# Mutating a nanobody against PTS sugar transporter subunit IIA

The target was PTS sugar transporter subunit IIA from Bacillota.

Target sequence: VVAPFDGTIVTLFPTTHALGLISDNGTELLIHIGIDTVQLEGEGFEAFVKQGDRVKKGQTLVTFDLEGIKKAGFSTQIPIVVTNTADYLDIL

Starting nanobody, numbered sequentially like the target: QVQLVETGGGLVQAGGSLRLSCAASGNIDTIYRSGWYRQAPGKQRELVAAIYQGDFPIYADSVQGRFTISRDNAKNAVYLQMNSLTPEDTAVYFCNALGVDPYDPTNRGDYWGQGTQVTVSS

Predicted complex (target, then binder):
């Protein structure tokens, strides 16, 4: 998983299966590797960043063992969720 | 379901301080991000400050160094300490929380308080 934009790491889950970023222009994303993969308790995941780090677009953030996730019976989908939709509530 | 209740708003002279409180109840274990937004008359709602899991705060440029967001997990509360207030800080302040399921982030909810008025006189 690489940074989709220049920004800052706002959180890294202790199990490293998910992390949050804010871009320099104010977009906040939560990137979640797989579904239910918090249950792996960090096995197969490796972080290259920490909370508060500045990152550049394309920078490696987390690596994961795709085959290990599949063998454990978890989905390998990677949901990417905007987490600052509150900035846009008045648009509705 | 998460319910949010703001307190601490009021009238204050320029240069003064206020502390806003936001008490959370319900399914608070899923709260990923808590924050304060404000809306002045005729303006769009804007982010003031937010705090993520792991107590990582962010601030709007206009309040950096003057406002401090914090939380008290024992009281399930988020605070905004506002110092060095100016008339331009006058607005309705809204508490906001985003709940995100740590197992599946598509299972989420966005919650708001009713708002509390802050008025800064010159």
């Amino acid at each position: 998983v690489v940074a989709p934009f220049d920004g800052t790491i706002v959180t890294l889950f202790p199990t490293t299966h998910a992390l949050g970023l804010i871009s320099d222009n104010g977009t906040e994303l939560l990137i979640h590797i797989g579904i239910d993969t918090v249950q792996l308790e960090g096995e197969g995941f490796e972080a290259f960043v920490k909370q508060g780090d500045r990152v550049k677009k394309g920078q490696t953030l987390v690596t994961f063992d795709l085959e290990g996730i599949k063998k454990a019976g978890f989905s390998t989908q990677i949901p990417i969720v905007v987490t600052n939709t509150a900035d846009y509530l008045d648009i509705l | 379901q998460v319910q949010l209740v703001e307190t601490g708003g009021g009238l204050v002279q320029a240069g003064g301080s206020l502390r806003l409180s936001c008490a959370a109840s319900g399914n608070i274990d899923t709260i990923y991000r808590s924050g304060w937004y404000r809306q002045a008359p005729g303006k769009q709602r804007e982010l003031v400050a937010a705090i993520y899991q792991g107590d990582f705060p962010i601030y709007a440029d206009s309040v950096q160094g003057r406002f401090t967001i914090s939380r008290d997990n024992a009281k399930n509360a988020v605070y905004l300490q506002m110092n060095s207030l100016t008339p331009e800080d006058t607005a309705v302040y809204f508490c906001n929380a985003l709940g995100v399921d740590p197992y599946d982030p598509t299972n989420r909810g966005d919650y708001w308080g009713q708002g509390t008025q802050v008025t800064v006189s010159s």

All structures and binding outcomes described here came from computation rather than measurement.

## Tyr103Gly

Predicted binding improved after Tyr103Gly in the binder's CDR3. The tyrosine had rested against the target's Asp36, Val38 and Gln39. Glycine gave up that packing but kept the backbone hydrogen bond to Asp36, suggesting that the main chain mattered more than the ring. This candidate became the template, the best design so far and the basis for further mutations.

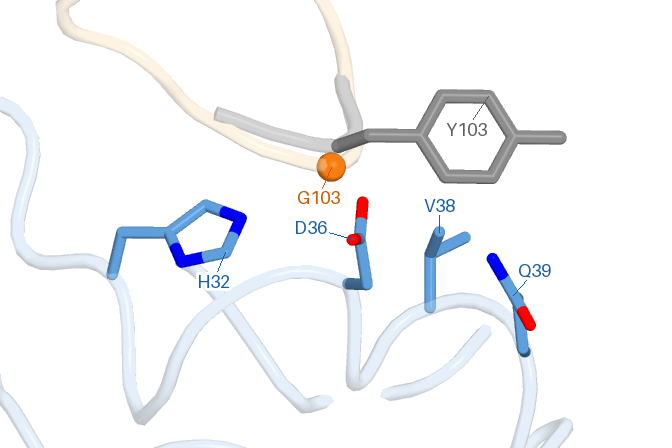
Tyr103Gly near target His32, Asp36, Val38 and Gln39, with the old side chain gray, the new one orange and target residues blue. Each close-up shows one of several predicted models, with close polar atoms joined by dashes; the text counts only contacts that most of the models share.

## Gly103Lys/Pro105Asp

The predicted outcome of Gly103Lys/Pro105Asp was a loss of binding. Lys103 kept the backbone bond to target Asp36 and added one to His32. Asp105 lay against target Leu30 and His32 but lacked proline's contacts with Pro79 and Val81. A carboxylate probably suited this greasy patch poorly, although the mutations were not separated. The template stayed.

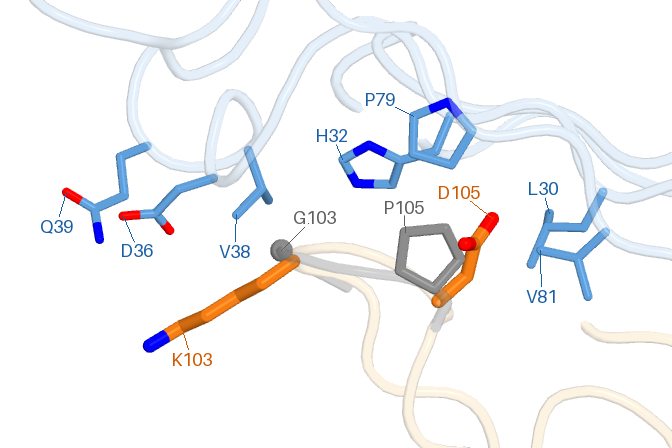
Gly103Lys/Pro105Asp with target Leu30, His32, Asp36, Pro79 and Val81.

## Arg33Lys/Tyr52Trp

Here Arg33Lys/Tyr52Trp raised predicted binding. In CDR1, lysine preserved arginine's salt bridge to target Glu28. In CDR2, tryptophan gave up tyrosine's hydrogen bond to Glu28 but covered Thr11 as well as Val10 and Glu28. Broader coverage with the charge pair intact may explain the gain, though neither mutation was tested alone. Both entered the template.

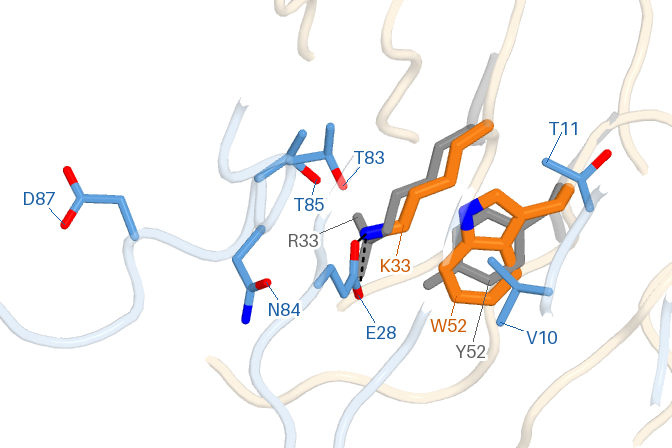
Arg33Lys/Tyr52Trp with target Val10, Thr11 and Glu28.

## Leu98Lys/Thr106Leu

In modelled binding, Leu98Lys/Thr106Leu was a large step backward from the template. Within CDR3, Lys98 lost leucine's contact with target Thr83, while Leu106 reached Pro79 where threonine had made no consistent contact. The binder shifted on the target, and its Tyr32 and Gln53 let go of Thr11. That rearrangement made the cause hard to assign, and the pair was dropped.

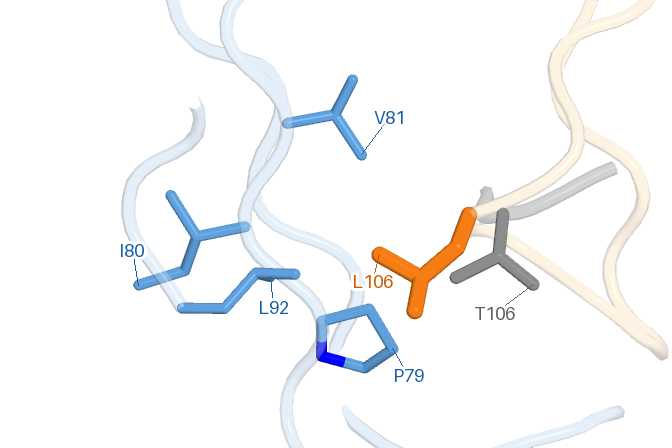
Thr106Leu beside target Pro79, Ile80 and Val81.

## Gln53Met/Pro102Glu

Compared with the template, the candidate carrying Gln53Met/Pro102Glu showed a gain in predicted affinity. Met53 in CDR2 retained backbone bonds to target Thr11 and Gln51, and its side chain lay on Phe13 and Pro14 instead of Thr11 and Phe13.

Pro102 had bonded to target His17 and His32 only through its backbone. Glu102 engaged both with its side chain, touched Val38 and formed a backbone bond with Asp36. Carboxylates pair well with histidines, and methionine suits nonpolar surfaces, so either mutation could have helped. Both were carried forward.

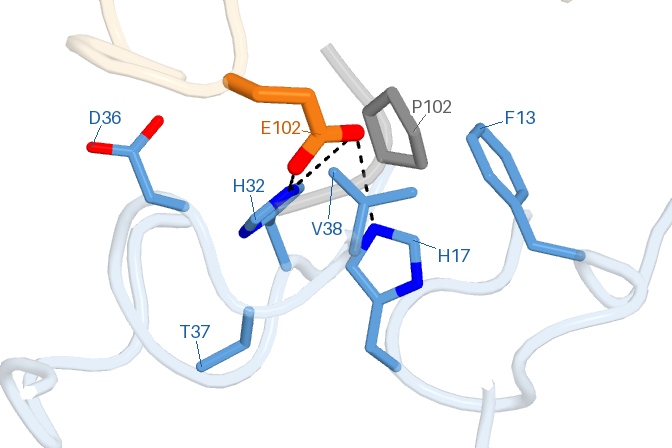
Pro102Glu near target His17, His32, Asp36 and Val38, with the old binder laid onto the new pose.

## Gly103Tyr

The computed effect of Gly103Tyr was to reduce target engagement. The restored tyrosine leaned on target Asp36, but glycine's backbone bond to that residue disappeared. Glycine had now been preferred in both directions, perhaps because its flexibility let the loop settle against the target, and it was retained.

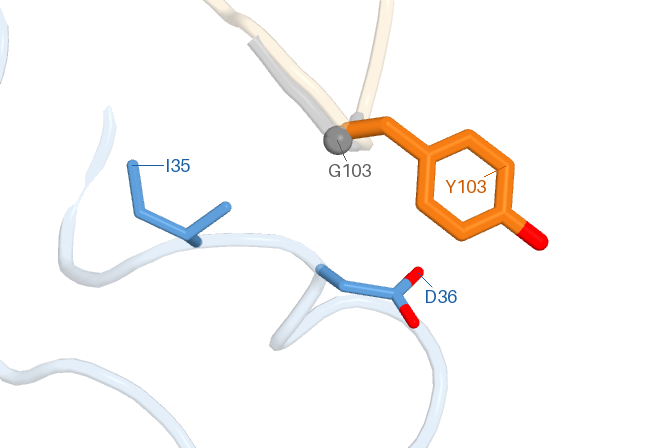
Gly103Tyr beside target Ile35 and Asp36.

## Tyr32Arg

Predicted binding deteriorated sharply after Tyr32Arg. This CDR1 tyrosine had spanned target Phe13, Leu30 and Thr83, whereas arginine touched only Phe13. The binder's Met53 and Val100 also lost contact with Phe13. A flexible, charged chain apparently could not replace a broad ring on this largely hydrophobic surface, and the template kept tyrosine.

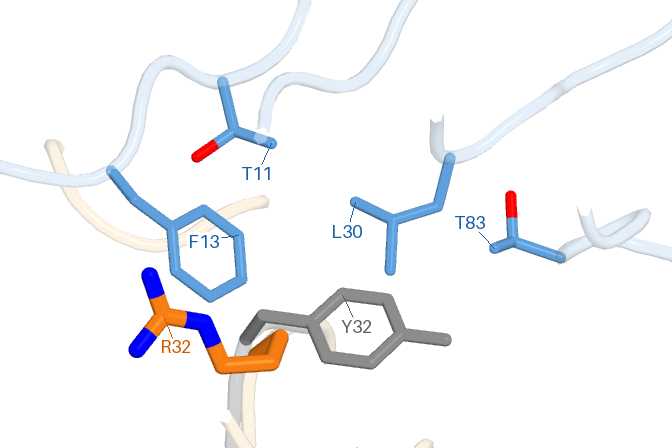
Tyr32Arg with target Phe13, Leu30 and Thr83.

## Lys33Tyr/Glu102His

For Lys33Tyr/Glu102His, the computed outcome was a large loss. The pair removed both the lysine that bridged to target Glu28 and the glutamate that bonded to His17 and His32. No reliable binding arrangement emerged, so the new contacts could not be interpreted. Losing both polar anchors was a plausible cause, and the candidate was set aside.

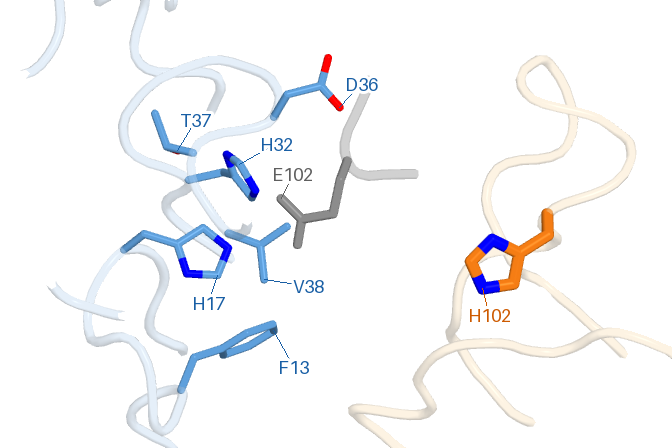
Glu102His near target His17, His32 and Asp36, with the variant laid onto the earlier design's pose.

## Leu98Lys/Thr106Leu

Applied to the current template, Leu98Lys/Thr106Leu kept predicted binding about steady. Lys98 maintained leucine's contact with target Thr83, and Leu106 touched Pro79, as threonine by now did. The earlier penalty therefore seemed to depend on the surrounding sequence and pose. With no gain, the pair was not adopted.

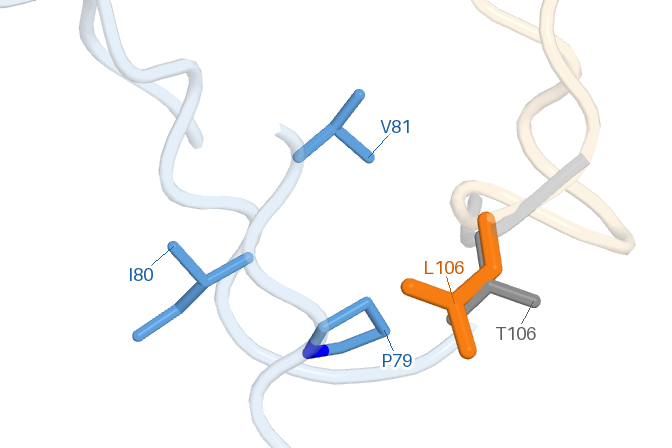
Thr106Leu with target Pro79, Ile80 and Val81.

## Gly54Asn

Gly54Asn was a step backward in predicted binding. Asparagine kept this CDR2 position's backbone bond to target Gln51, but the binder's Trp52 lost contact with Thr83 and its Met53 lost the backbone bond to Thr11. Adding a side chain may have disturbed the loop, so glycine remained.

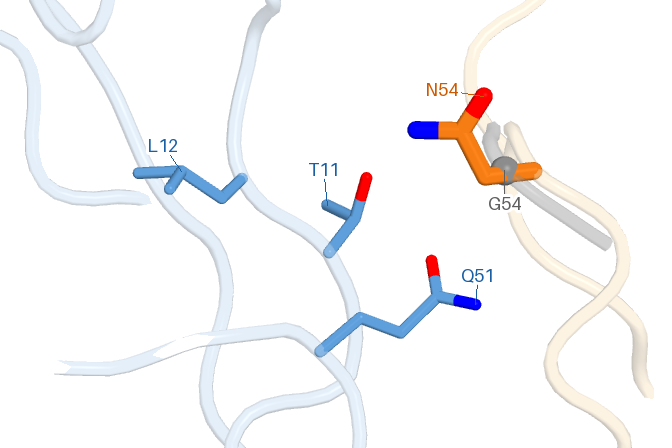
Gly54Asn near target Thr11, Leu12 and Gln51.

## Gly54Lys

The Gly54Lys candidate showed a loss of predicted affinity relative to the template. Lysine only grazed target Gln51, without glycine's backbone bond, and the binder's Trp52 and Met53 lost the same contacts as with asparagine. Similar effects from different side chains suggested that the loop relied on glycine's small size or backbone freedom. The template was unchanged.

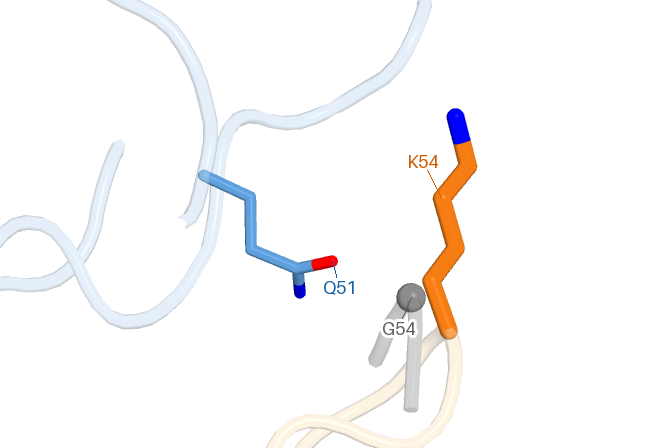
Gly54Lys beside target Gln51.

## Leu98Trp/Val100Leu

With Leu98Trp/Val100Leu, modelled target engagement was greatly reduced. Trp98 reached target Val81 in addition to Thr83, but Leu100 left valine's place on Phe13 and merely brushed Leu30. The binder's Glu102 also lost its hydrogen bond to target His17. The combined bulk may have displaced CDR3, and neither mutation was kept.

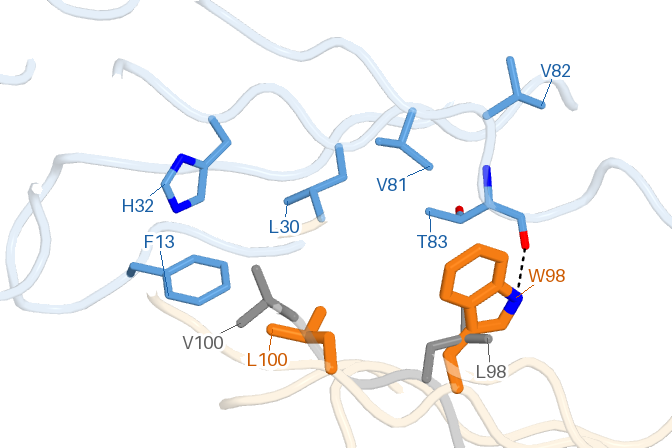
Leu98Trp/Val100Leu with target Phe13, Leu30, Val81 and Thr83.

## Lys33His/Asp55Asn

Modelled binding deteriorated markedly after Lys33His/Asp55Asn. Histidine, shorter and usually neutral, made only glancing contact with target Glu28 and Thr83, and the salt bridge vanished. Position 55 in CDR2 hardly touched target Gln51 before or after. The binder's framework Tyr37 also detached from target Ala86 and Asp87. The missing charge pair was the likelier cause, though it was not isolated, and the template stood.

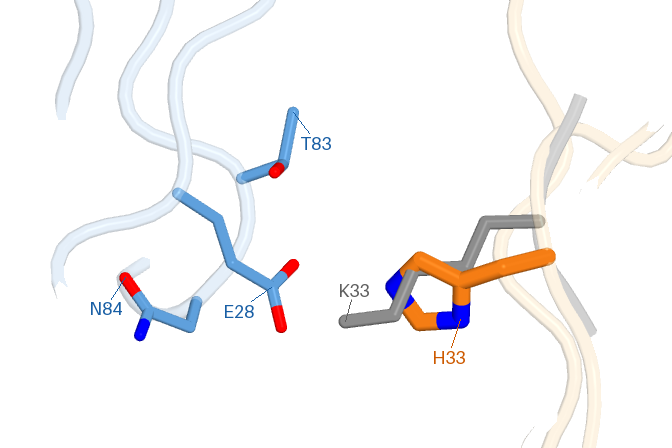
Lys33His near target Glu28, Thr83 and Asn84.

## Gly54Tyr/Glu102Tyr

The outcome of Gly54Tyr/Glu102Tyr was a predicted loss of engagement. Tyr54 traded the backbone bond to target Gln51 for contact with Pro14. Tyr102 lay against target Phe13 and bonded to His17 and His32 only through its backbone. The new aromatic contacts apparently did not repay the loss of glycine and glutamate, so the pair was discarded.

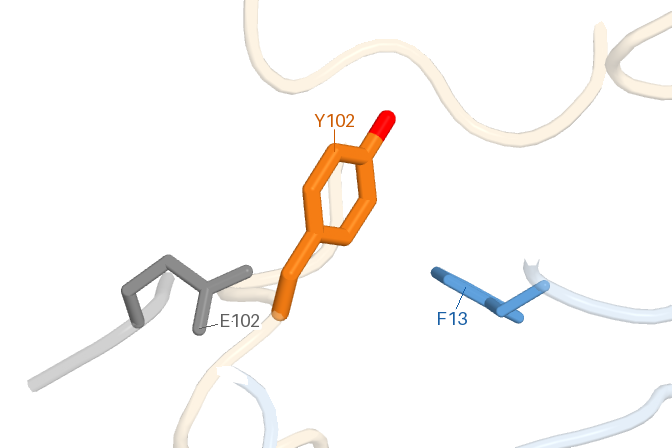
Glu102Tyr beside target Phe13, with the old binder laid onto the new pose.

## Tyr32Thr

Here Tyr32Thr lowered predicted binding steeply. Threonine scarcely reached target Phe13 and made none of tyrosine's contacts with Leu30 and Thr83. The binder's Val100 moved from Phe13 to Leu30. Since a short, neutral residue fared poorly just as a long, charged one had, the ring's coverage seemed to be what mattered. Tyrosine stayed.

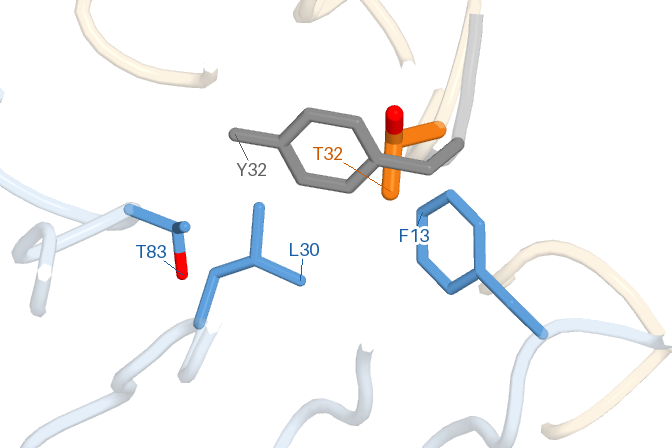
Tyr32Thr with target Phe13, Leu30 and Thr83.

## Pro105Ile

In computed binding, Pro105Ile fell far behind the template. Proline had nestled against target His32, Ile35 and Pro79. Isoleucine lost Ile35 but added Leu30 and Val81, while the binder's Val100 lost target Phe13 and its Trp52 lost Thr83. The added hydrophobic contact may have come at the expense of loop shape, and it was not adopted.

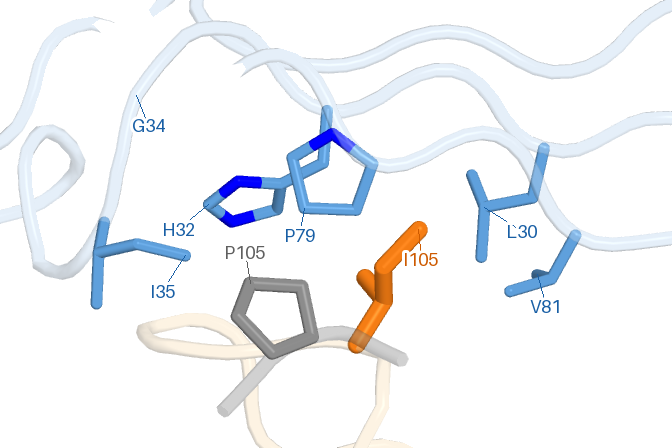
Pro105Ile among target Leu30, His32, Ile35, Pro79 and Val81.

## Pro105Val

Against the template, the Pro105Val candidate showed lower predicted affinity, though the drop was smaller than with isoleucine. Valine kept the contacts with target His32 and Pro79 but likewise missed Ile35. Hydrophobicity alone appeared insufficient, and proline's compact ring and constrained backbone probably fitted better. The template was retained.

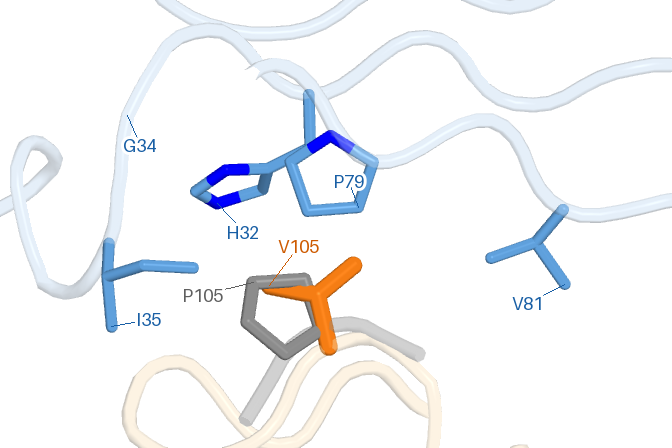
Pro105Val among target His32, Ile35, Pro79 and Val81.

## The resulting design

The best design carried Arg33Lys/Tyr52Trp/Gln53Met/Pro102Glu/Tyr103Gly. It was predicted to bind far better than the starting nanobody, although its interface was modelled with only moderate confidence.

Final sequence: QVQLVETGGGLVQAGGSLRLSCAASGNIDTIYKSGWYRQAPGKQRELVAAIWMGDFPIYADSVQGRFTISRDNAKNAVYLQMNSLTPEDTAVYFCNALGVDEGDPTNRGDYWGQGTQVTVSS

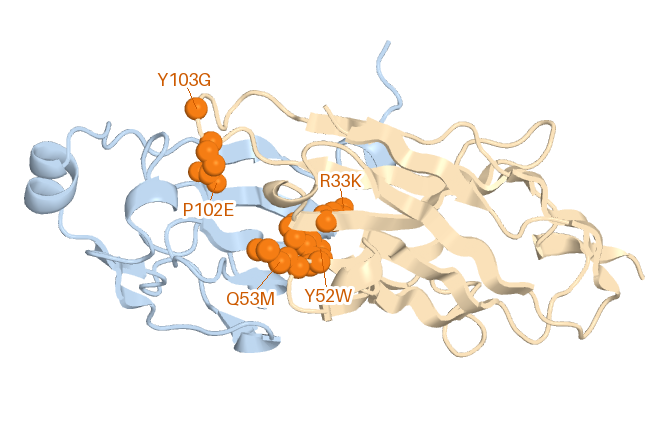
The whole final complex, with the target pale blue, the binder pale orange and side chains that differ from the start as orange spheres.

## What the target wants from a binder

The predictions favored a broad aromatic ring at binder position 32, covering target Phe13, Leu30 and Thr83. Polar anchors accompanied it: a long, positive side chain at 33 for target Glu28, and glutamate at 102 for target His17 and His32. Tryptophan at 52 and methionine at 53 covered the target's Val10, Thr11, Phe13 and Pro14. The evidence for these last four positions came only from paired mutations.

Loop shape appeared equally important. The predictions favored glycine at binder positions 54 and 103, whose backbones bonded to target Gln51 and Asp36 respectively, and proline at 105 against target His32, Ile35 and Pro79. The binder's Tyr37, Phe56, Arg108 and Trp112 also contacted the target but were never varied.

The changes to avoid, by these predictions, were replacing those glycines or that proline, removing the ring at 32, giving up the charged anchors, and enlarging 98 and 100 together. New contacts tended not to help when they cost neighboring residues their hold on the target.